The starting design is a 119-residue nanobody that sits against the strands and loops of a bacterial DUF3127 domain-containing protein. Its structure, those of its mutants and every ranking of their binding are computed predictions, not measurements.

Target sequence: MEINGKIVELLPVKSGQSANGEWRKQEYILETDGQYPKKICFMAWGDKIDQFNIKQGETVEVSVDLESREYNGRWYTDVKAWKVSRDGATSESSHSYDGQDYTDQQRPNIDSLDNDVIPF

Starting nanobody: QVQLVESGGGLVQAGGTLKLSCAASGSISAIDLMAWYRQAPGKQRELVASIVRYLPDSYADSVKGRFTISKDNAENTLYLRMNSLKPEDTAVYYCKAYVDLGYETYDYWGQGTQVTVSS

Predicted complex (target, then binder):
């Protein structure tokens, strides 16, 4: 499922302890285009925060997974990013080569290229 | 509210295996972090293994390769399989759950289960 819009806010990184270090989570506010703009809060965990490298003001397409959980009679929906696509400069990891100026429209494959974390 | 109850502790010889269980009173699929801590006599409680929602499982260096954390959402139970046990693993083992709903966060702890590893 994809959401499209402009990043209007980066919320503070939240963190805590895990057995081998620190876990991190960041939330982002995306504003949709159109006659009736809407705001969508989505999130990234761990190294995906750094890999996505989302900046305020960017126009992005975000591929998200939706999952809801029930707690004390209320349902909470997680909107979790697994891929971010951009209009602009190189969107992939830094190249070992120099001189590849024309790969700025490469579709990220989060499962194969940006997957530097062990899957959940 | 979530209640956590540990079981499966006991006396075992060095090199042996134990499996700890932590039964939750509610759905564990809603929990952001579940973890095993341990406290040896005269020492501070330490984080041994953790499952964080959407992240890989993690382990303290002292148990990596010997212990395995897992959970069963259908049984609402967290596990710790402990292989190649050493006398240094002797401690009370505690289950922890952490829930983060945005503006509200909750910590839940079990009562602990004793693990004793004899030489």
């Amino acid at each position: 499922m994809e959401i499209n819009g402009k990043i209007v806010e980066l919320l503070p990184v939240k963190s805590g302890q895990s057995a081998n270090g620190e876990w991190r989570k960041q939330e982002y506010i995306l504003e949709t285009d159109g006659q009736y703009p809407k705001k969508i809060c989505f999130m990234a965990w761990g190294d995906k925060i750094d890999q996505f490298n989302i900046k305020q003001g960017e126009t992005v397409e975000v591929s998200v997974d939706l999952e809801s959980r029930e707690y004390n009679g209320r349902w909470y929906t997680d909107v979790k990013a697994w891929k971010v696509s951009r209009d602009g400069a190189t969107s992939e990891s830094s190249h070992s080569y120099d001189g590849q100026d024309y790969t700025d429209q490469q579709r990220p494959n989060i499962d194969s290229l940006d997957n530097d974390v062990i899957p959940f | 509210q979530v209640q956590l109850v540990e079981s499966g502790g006991g006396l075992v010889q060095a090199g042996g295996t134990l499996k700890l269980s932590c039964a939750a009173s509610g759905s564990i699929s809603a929990i952001d972090l579940m973890a095993w801590y341990r406290q040896a006599p005269g020492k501070q409680r330490e984080l041994v293994a953790s499952i964080v929602r959407y992240l890989p499982d993690s382990y303290a260096d002292s148990v990596k390769g010997r212990f395995t954390i897992s959970k069963d959402n259908a049984e609402n139970t967290l596990y710790l399989r402990m292989n190649s046990l050493k006398p240094e693993d002797t401690a009370v083992y505690y289950c922890k759950a952490y829930v983060d709903l945005g503006y509200e966060t909750y910590d839940y702890w079990g009562q602990g289960t004793q693990v004793t590893v004899s030489s």

Numbering runs sequentially along each chain rather than following an antibody scheme, and residues belong to the binder unless assigned to the target.

In CDR2, V52 and L55 rest on target W23 and W45, while Y54 lies against target W45 and K80. R53 forms salt bridges with target E67 and D78. Nearby, S50, S58 and framework residue L47 meet the target segment from Q17 to N20. CDR1 engages target R69 through A30 and D32. In CDR3, D100 pairs with target K14 and K25, Y98 contacts target W23, and V99, L101, Y106 and Y108 gather around target Y71.

Each mutant is made from, and compared with, the best design so far, called the incumbent. Its replacements are carried forward only if it ranks higher.

## Mutant 1

Replacing S with A at position 50 and D with L at position 57 leaves the ranking about level. Alanine lacks the hydroxyl that bonds to the backbone of target A19, and position 57 has no steady partner before or after. The pose shifts and S58 loses its packing against target N20, yet the serine's hydrogen bond appears dispensable here.

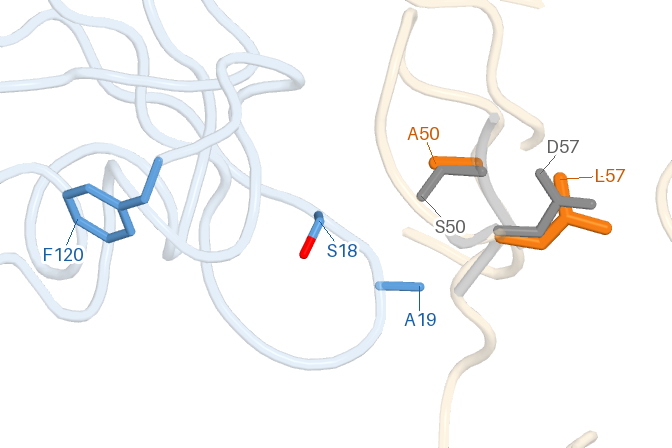
S to A at position 50 and D to L at position 57, with old side chains gray, new ones orange, and target S18, A19 and F120 blue. Here and below, any dashes link polar atoms that lie close in one sampled model; the text counts only contacts that most of the models share.

## Mutant 2

With R to N at position 53 and D to W at position 100, the design ranks far lower. It has no reliable pose, so its new contacts are unknown. Both replacements remove charges that pair with the target, at its E67 and D78 and its K14 and K25 respectively. Lost charge complementarity is a plausible cause, as is the bulk of tryptophan.

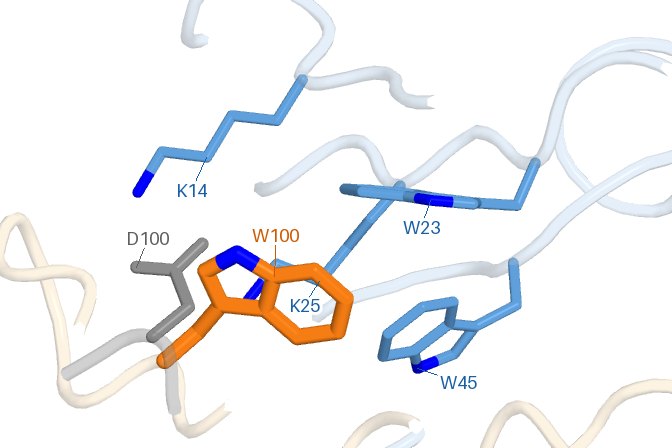
D to W at position 100, with target K14, W23, K25 and W45.

## Mutant 3

This mutant combines S to R at position 50 with Y to K at position 108 and ranks far lower. The original side chains hydrogen-bond to the target's A19 backbone and Y71, whereas the mutant cannot be placed with confidence. Arginine may be too long for a position so near the target backbone, though the lysine could also contribute.

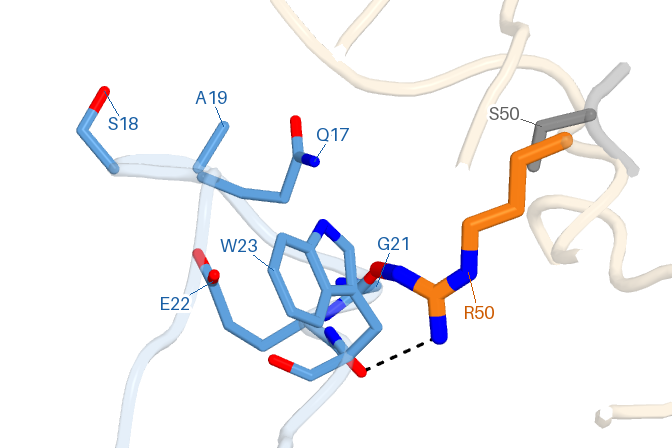
S to R at position 50, with target Q17, S18, A19 and W23.

## Mutant 4

Y to L at position 106 makes little difference to the ranking. Leucine lies against target Y71 as the tyrosine does, suggesting that a nonpolar side chain suffices here without an aromatic ring.

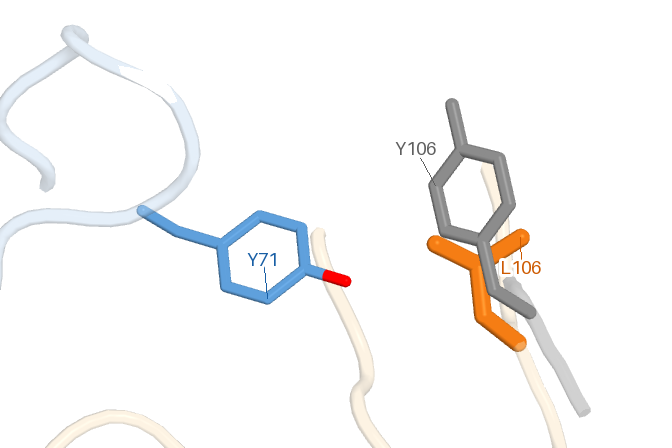
Y to L at position 106, beside target Y71.

## Mutant 5

Together, L to S at position 33 and Y to F at position 54 rank about even with the incumbent. Position 33 loses only glancing contact. Phenylalanine gives up the hydrogen bonds to target E67 and D78, but keeps target W45 and K80 and adds target M43. The ring therefore seems to matter more than its hydroxyl.

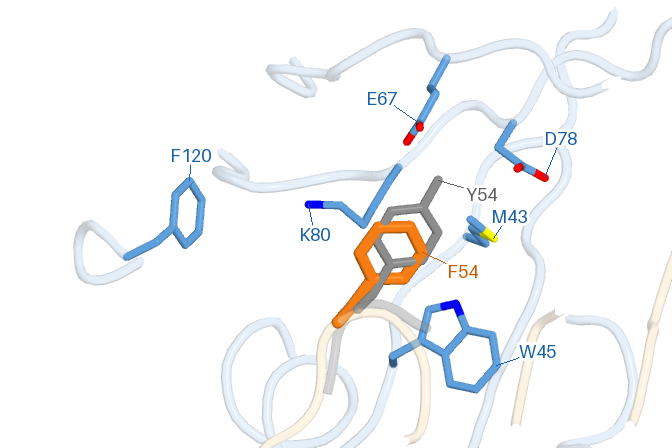
Y to F at position 54, among target M43, W45, E67, D78 and K80.

## Mutant 6

The design ranks lower with P to F at position 56 and D to L at position 57. Neither position holds a steady contact before or after, so direct contacts do not explain the drop. The pose does shift, and since L57 is tolerated in mutant 1, one possibility is that the rigid proline helps shape CDR2.

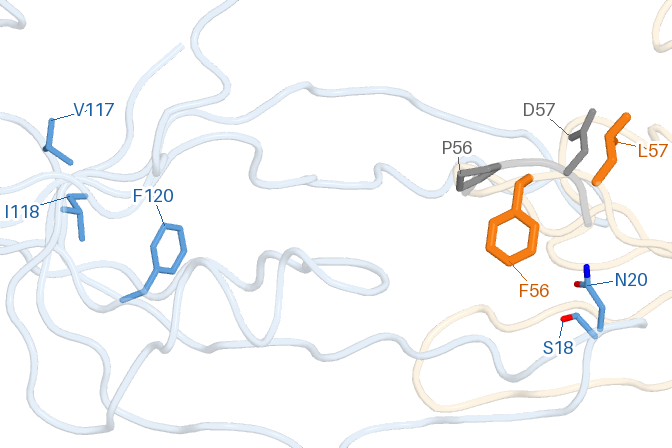
P to F at position 56 and D to L at position 57, with target S18, N20, V117, I118 and F120.

## Mutant 7

S to K at position 50 and L to G at position 55 give a lower-ranking design. Lysine bonds to the target backbone at E22 instead of A19, and glycine has no side chain to cover target W23 and W45. The binder moves, taking L47 off target Q17, S18 and A19. Either crowding at position 50 or lost hydrophobic contact could be responsible.

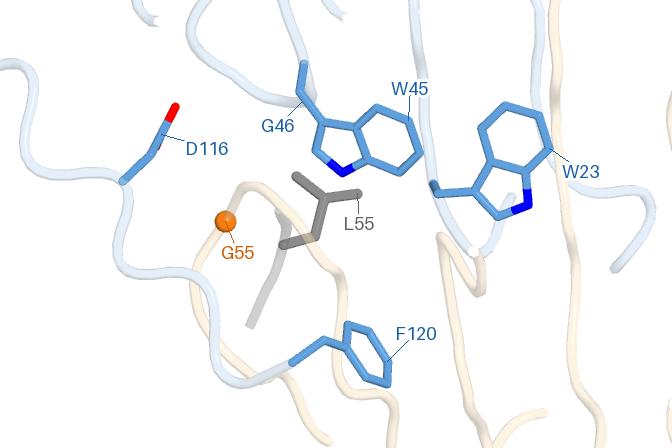
L to G at position 55, with target W23, W45 and G46.

## Mutant 8

The single replacement S to G at position 58 ranks higher and becomes the incumbent. The serine's hydrogen bond to target A19 disappears, and glycine only grazes that loop. In exchange, the backbones of P56 and D57 bond to target N20, and S50 settles against target S18. Glycine's small size and backbone freedom probably let the neighbouring residues fit the target loop more closely.

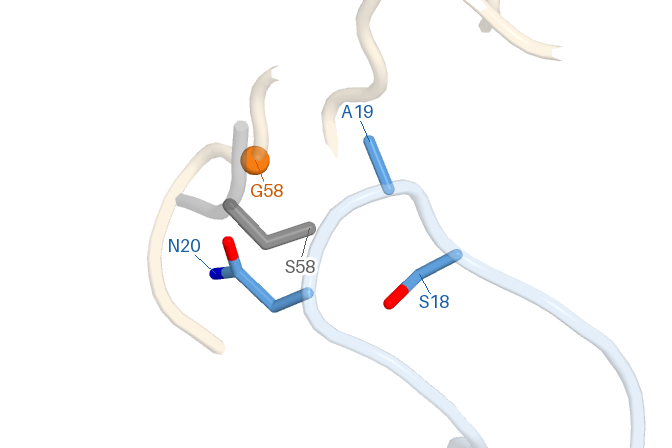
S to G at position 58, beside target S18, A19 and N20.

## Mutant 9

The ranking holds steady after V to I at position 52 and Y to F at position 98. Isoleucine keeps target W23 and W45 and also reaches target S18, while phenylalanine stays on target W23. A backbone bond to target N20 passes from P56 to Y59. These conservative replacements appear to preserve the packing without improving it.

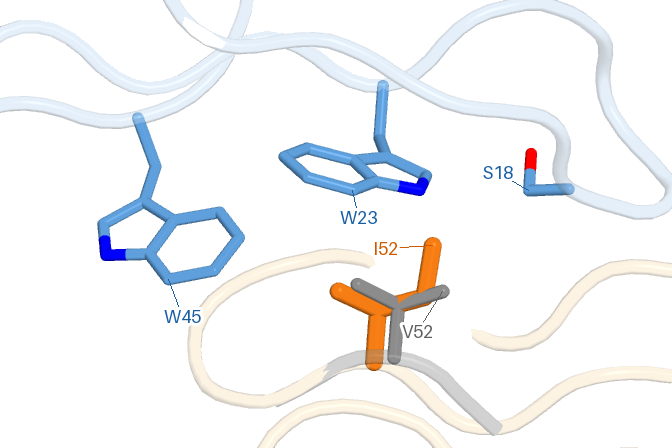
V to I at position 52, with target S18, W23 and W45.

## Mutant 10

Pairing L to A at position 33 with S to P at position 50 sends the design far lower in rank. Neither new residue keeps a steady contact, and position 50 loses its hold on target S18 and A19. In the shifted pose, L47 leaves target Q17 and S18 and CDR1 finds different partners. Proline may distort the backbone, although its effect is not isolated.

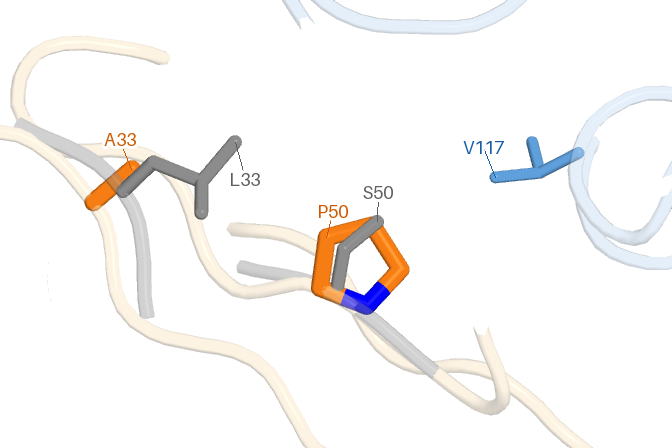
S to P at position 50 and L to A at position 33, with target V117 and the old binder overlaid on the new pose.

## Mutant 11

Y to L at position 108 ranks on a par with the incumbent. The hydrogen bond to target Y71 is lost, V2 now packs against that ring, and V52 and L55 slip off target W45. The bond from position 108 does not seem essential.

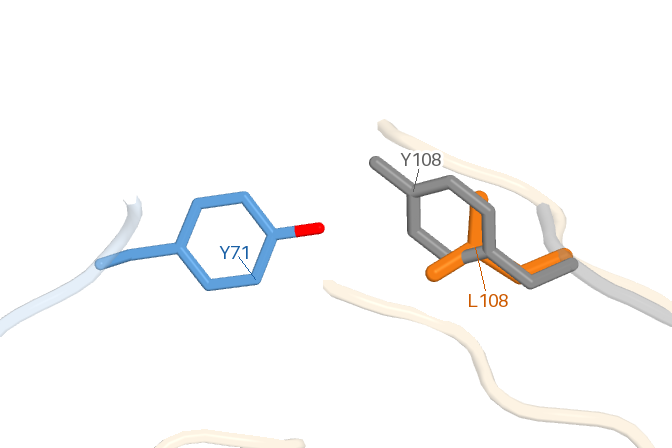
Y to L at position 108, beside target Y71.

## Mutant 12

A mutant bearing Y to L at position 54 and D to F at position 57 ranks far lower. In the incumbent, tyrosine packs against target M43, W45 and K80 and bonds to target E67, but leucine retains only the tryptophan. Position 57 keeps its backbone bond to target N20, which makes the missing ring at position 54 the likelier cause.

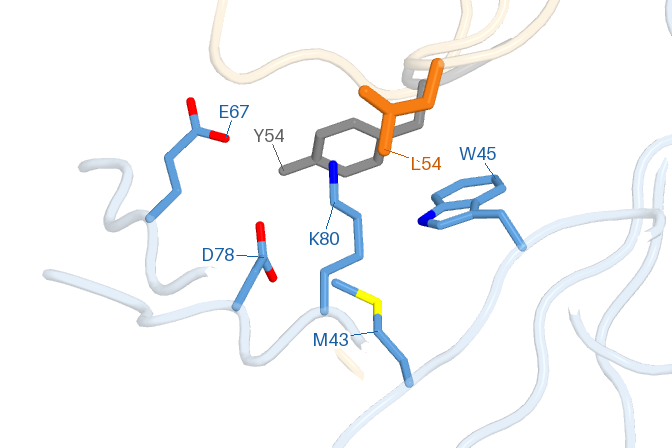
Y to L at position 54, among target M43, W45, E67, D78 and K80.

## Mutant 13

With Y to F at position 54 and L to I at position 101, the design ranks higher, and both replacements are carried forward. Phenylalanine preserves the packing against target M43, W45 and K80 without the bond to target E67. Isoleucine, which branches nearer the backbone, adds target R69 to its contacts with target Y71 and Y76. The level result of mutant 5 hints that isoleucine contributes, but the backgrounds differ and neither replacement can be credited alone.

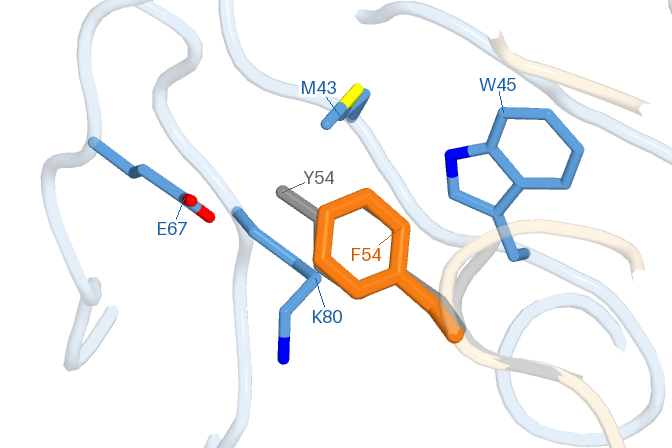
Y to F at position 54, with target M43, W45, E67 and K80 and the old binder overlaid on the new pose.

## Mutant 14

I to F at position 31 and V to L at position 52 rank higher together, giving a new incumbent. Phenylalanine brushes target R69 and Y71, where isoleucine brushes only the arginine. Leucine keeps target W23 but gives up target W45. These modest contact changes do not account for the gain.

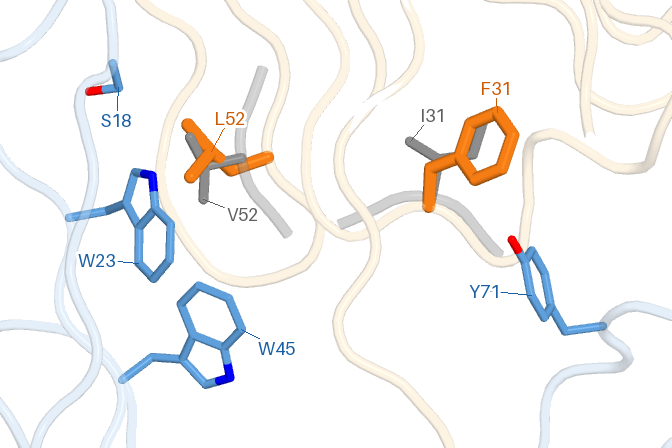
V to L at position 52 and I to F at position 31, with target S18, W23, W45 and Y71.

## Mutant 15

After F to S at position 54 and D to H at position 57, the design ranks lower. Serine still touches target W45 and hydrogen-bonds to target K80, but no longer packs against that lysine or target M43. Histidine preserves the backbone bond to target N20. A small polar side chain apparently cannot make up for the broad face of the ring.

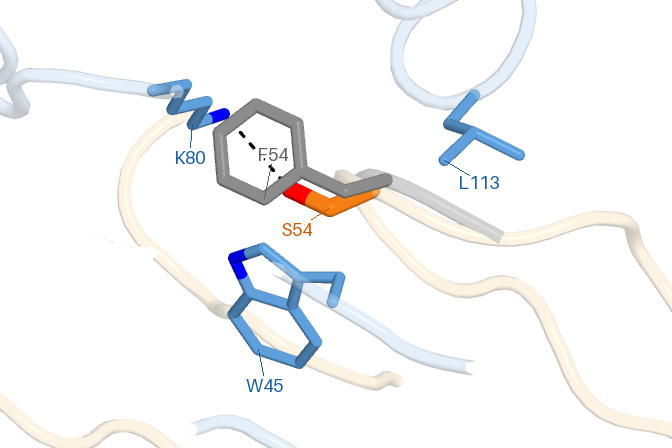
F to S at position 54, with target W45, K80 and L113 and the old binder overlaid on the new pose.

## Mutant 16

T to S at position 105 leaves the rank essentially unchanged. Threonine only skims target K14 and serine has no lasting contact, consistent with a peripheral position.

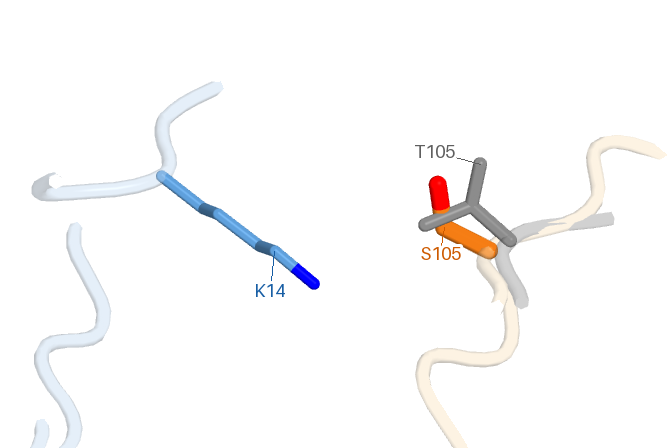
T to S at position 105, with target K14.

## Mutant 17

The combination of L to N at position 55 and G to S at position 102 ranks lower. Asparagine trades packing against target W23 and W45 for a hydrogen bond to the latter, while serine gains contact with target Y76. As in mutant 7, the likely cost is the loss of a nonpolar side chain over the tryptophans, even though L52 now reaches target W45.

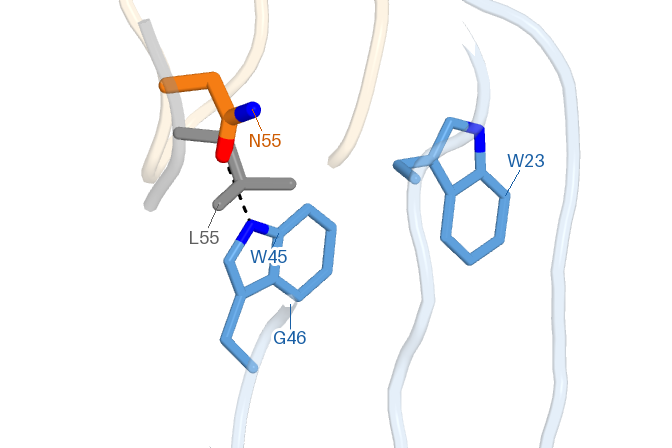
L to N at position 55, with target W23, W45 and G46.

## Mutant 18

L to P at position 52 and G to R at position 58 place the design far lower. Proline loses target W23, arginine only grazes target G21 and E22, and the shifted pose pulls L47 away from target Q17, S18 and A19. Proline may disturb CDR2, and arginine probably prevents the close fit that glycine allows.

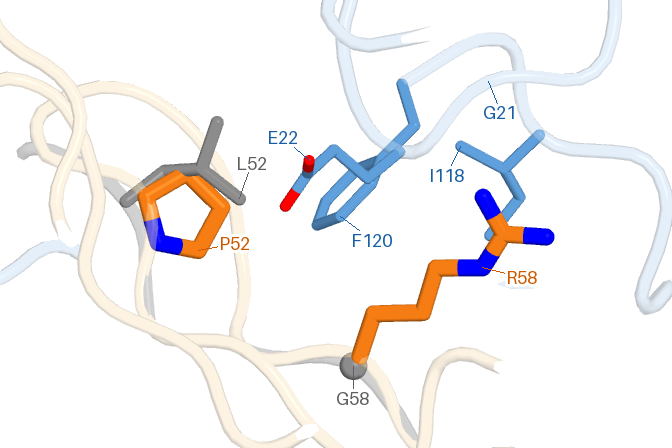
G to R at position 58 and L to P at position 52, with target G21, E22, I118 and F120 and the old binder overlaid on the new pose.

## Mutant 19

With Y to L at position 59 and I to T at position 101, the design ranks about the same, and the incumbent stands. Position 59 remains in light contact with target A19 and N20. Threonine keeps target Y71 and Y76 but loses target R69, which new packing of Y103 against target Y76 may offset.

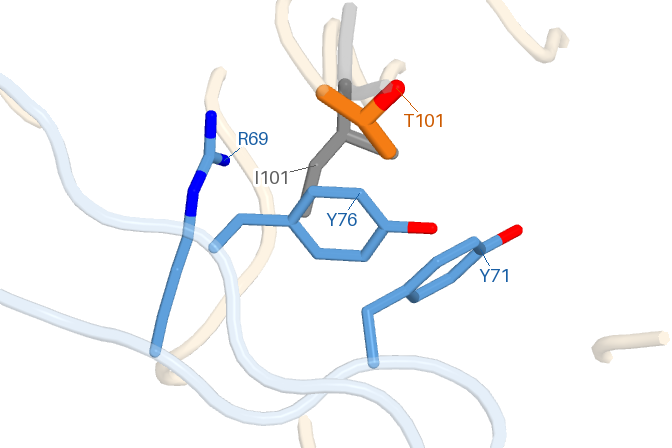
I to T at position 101, with target R69, Y71 and Y76.

## The resulting design

The best design overall is mutant 14, which ranks far higher than the start and has a confidently predicted interface. It carries I to F at position 31, V to L at position 52, Y to F at position 54, S to G at position 58 and L to I at position 101.

Final sequence: QVQLVESGGGLVQAGGTLKLSCAASGSISAFDLMAWYRQAPGKQRELVASILRFLPDGYADSVKGRFTISKDNAENTLYLRMNSLKPEDTAVYYCKAYVDIGYETYDYWGQGTQVTVSS

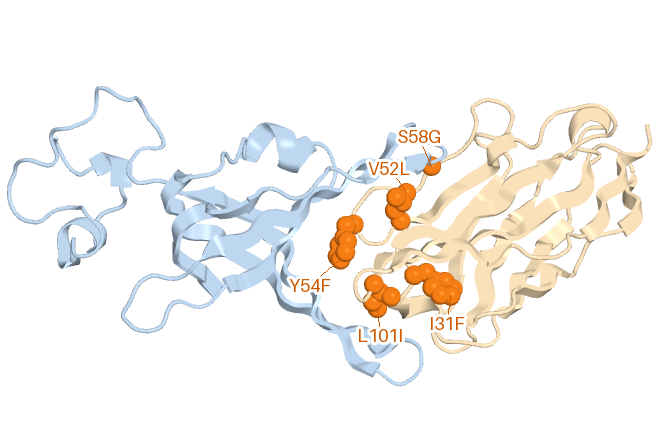
The whole final complex, with the target pale blue, the binder pale orange and the side chains that differ from the start as orange spheres.

## What the target wants from a binder

The predictions favor a hydrophobic CDR2 surface, with an aromatic ring at position 54 against target M43, W45 and K80, leucine at position 55 over target W23 and W45, and an aliphatic side chain at position 52. Beside the target's S18 to N20 loop they favor small residues, namely serine or alanine at position 50 and glycine at position 58. That glycine is the only gain traced to a single replacement.

The best design also keeps its charge pairs: D32 with target R69, R53 with target E67 and D78, and D100 with target K14 and K25. The region around target Y71 is more permissive. Isoleucine at position 101 and phenylalanine at position 31 accompany gains, while threonine at position 101 and leucine at position 106 or 108 are tolerated.

The evidence on what to avoid comes from paired replacements and is less certain. The predictions disfavor long basic side chains at positions 50 and 58, proline at 50 or 52, a nonaromatic residue at 54, glycine or a polar residue at 55, loss of the proline at 56, and removal of the charges at 53 and 100 together. Overall, they favor close, largely nonpolar packing flanked by complementary charges, with individual side-chain hydrogen bonds often expendable.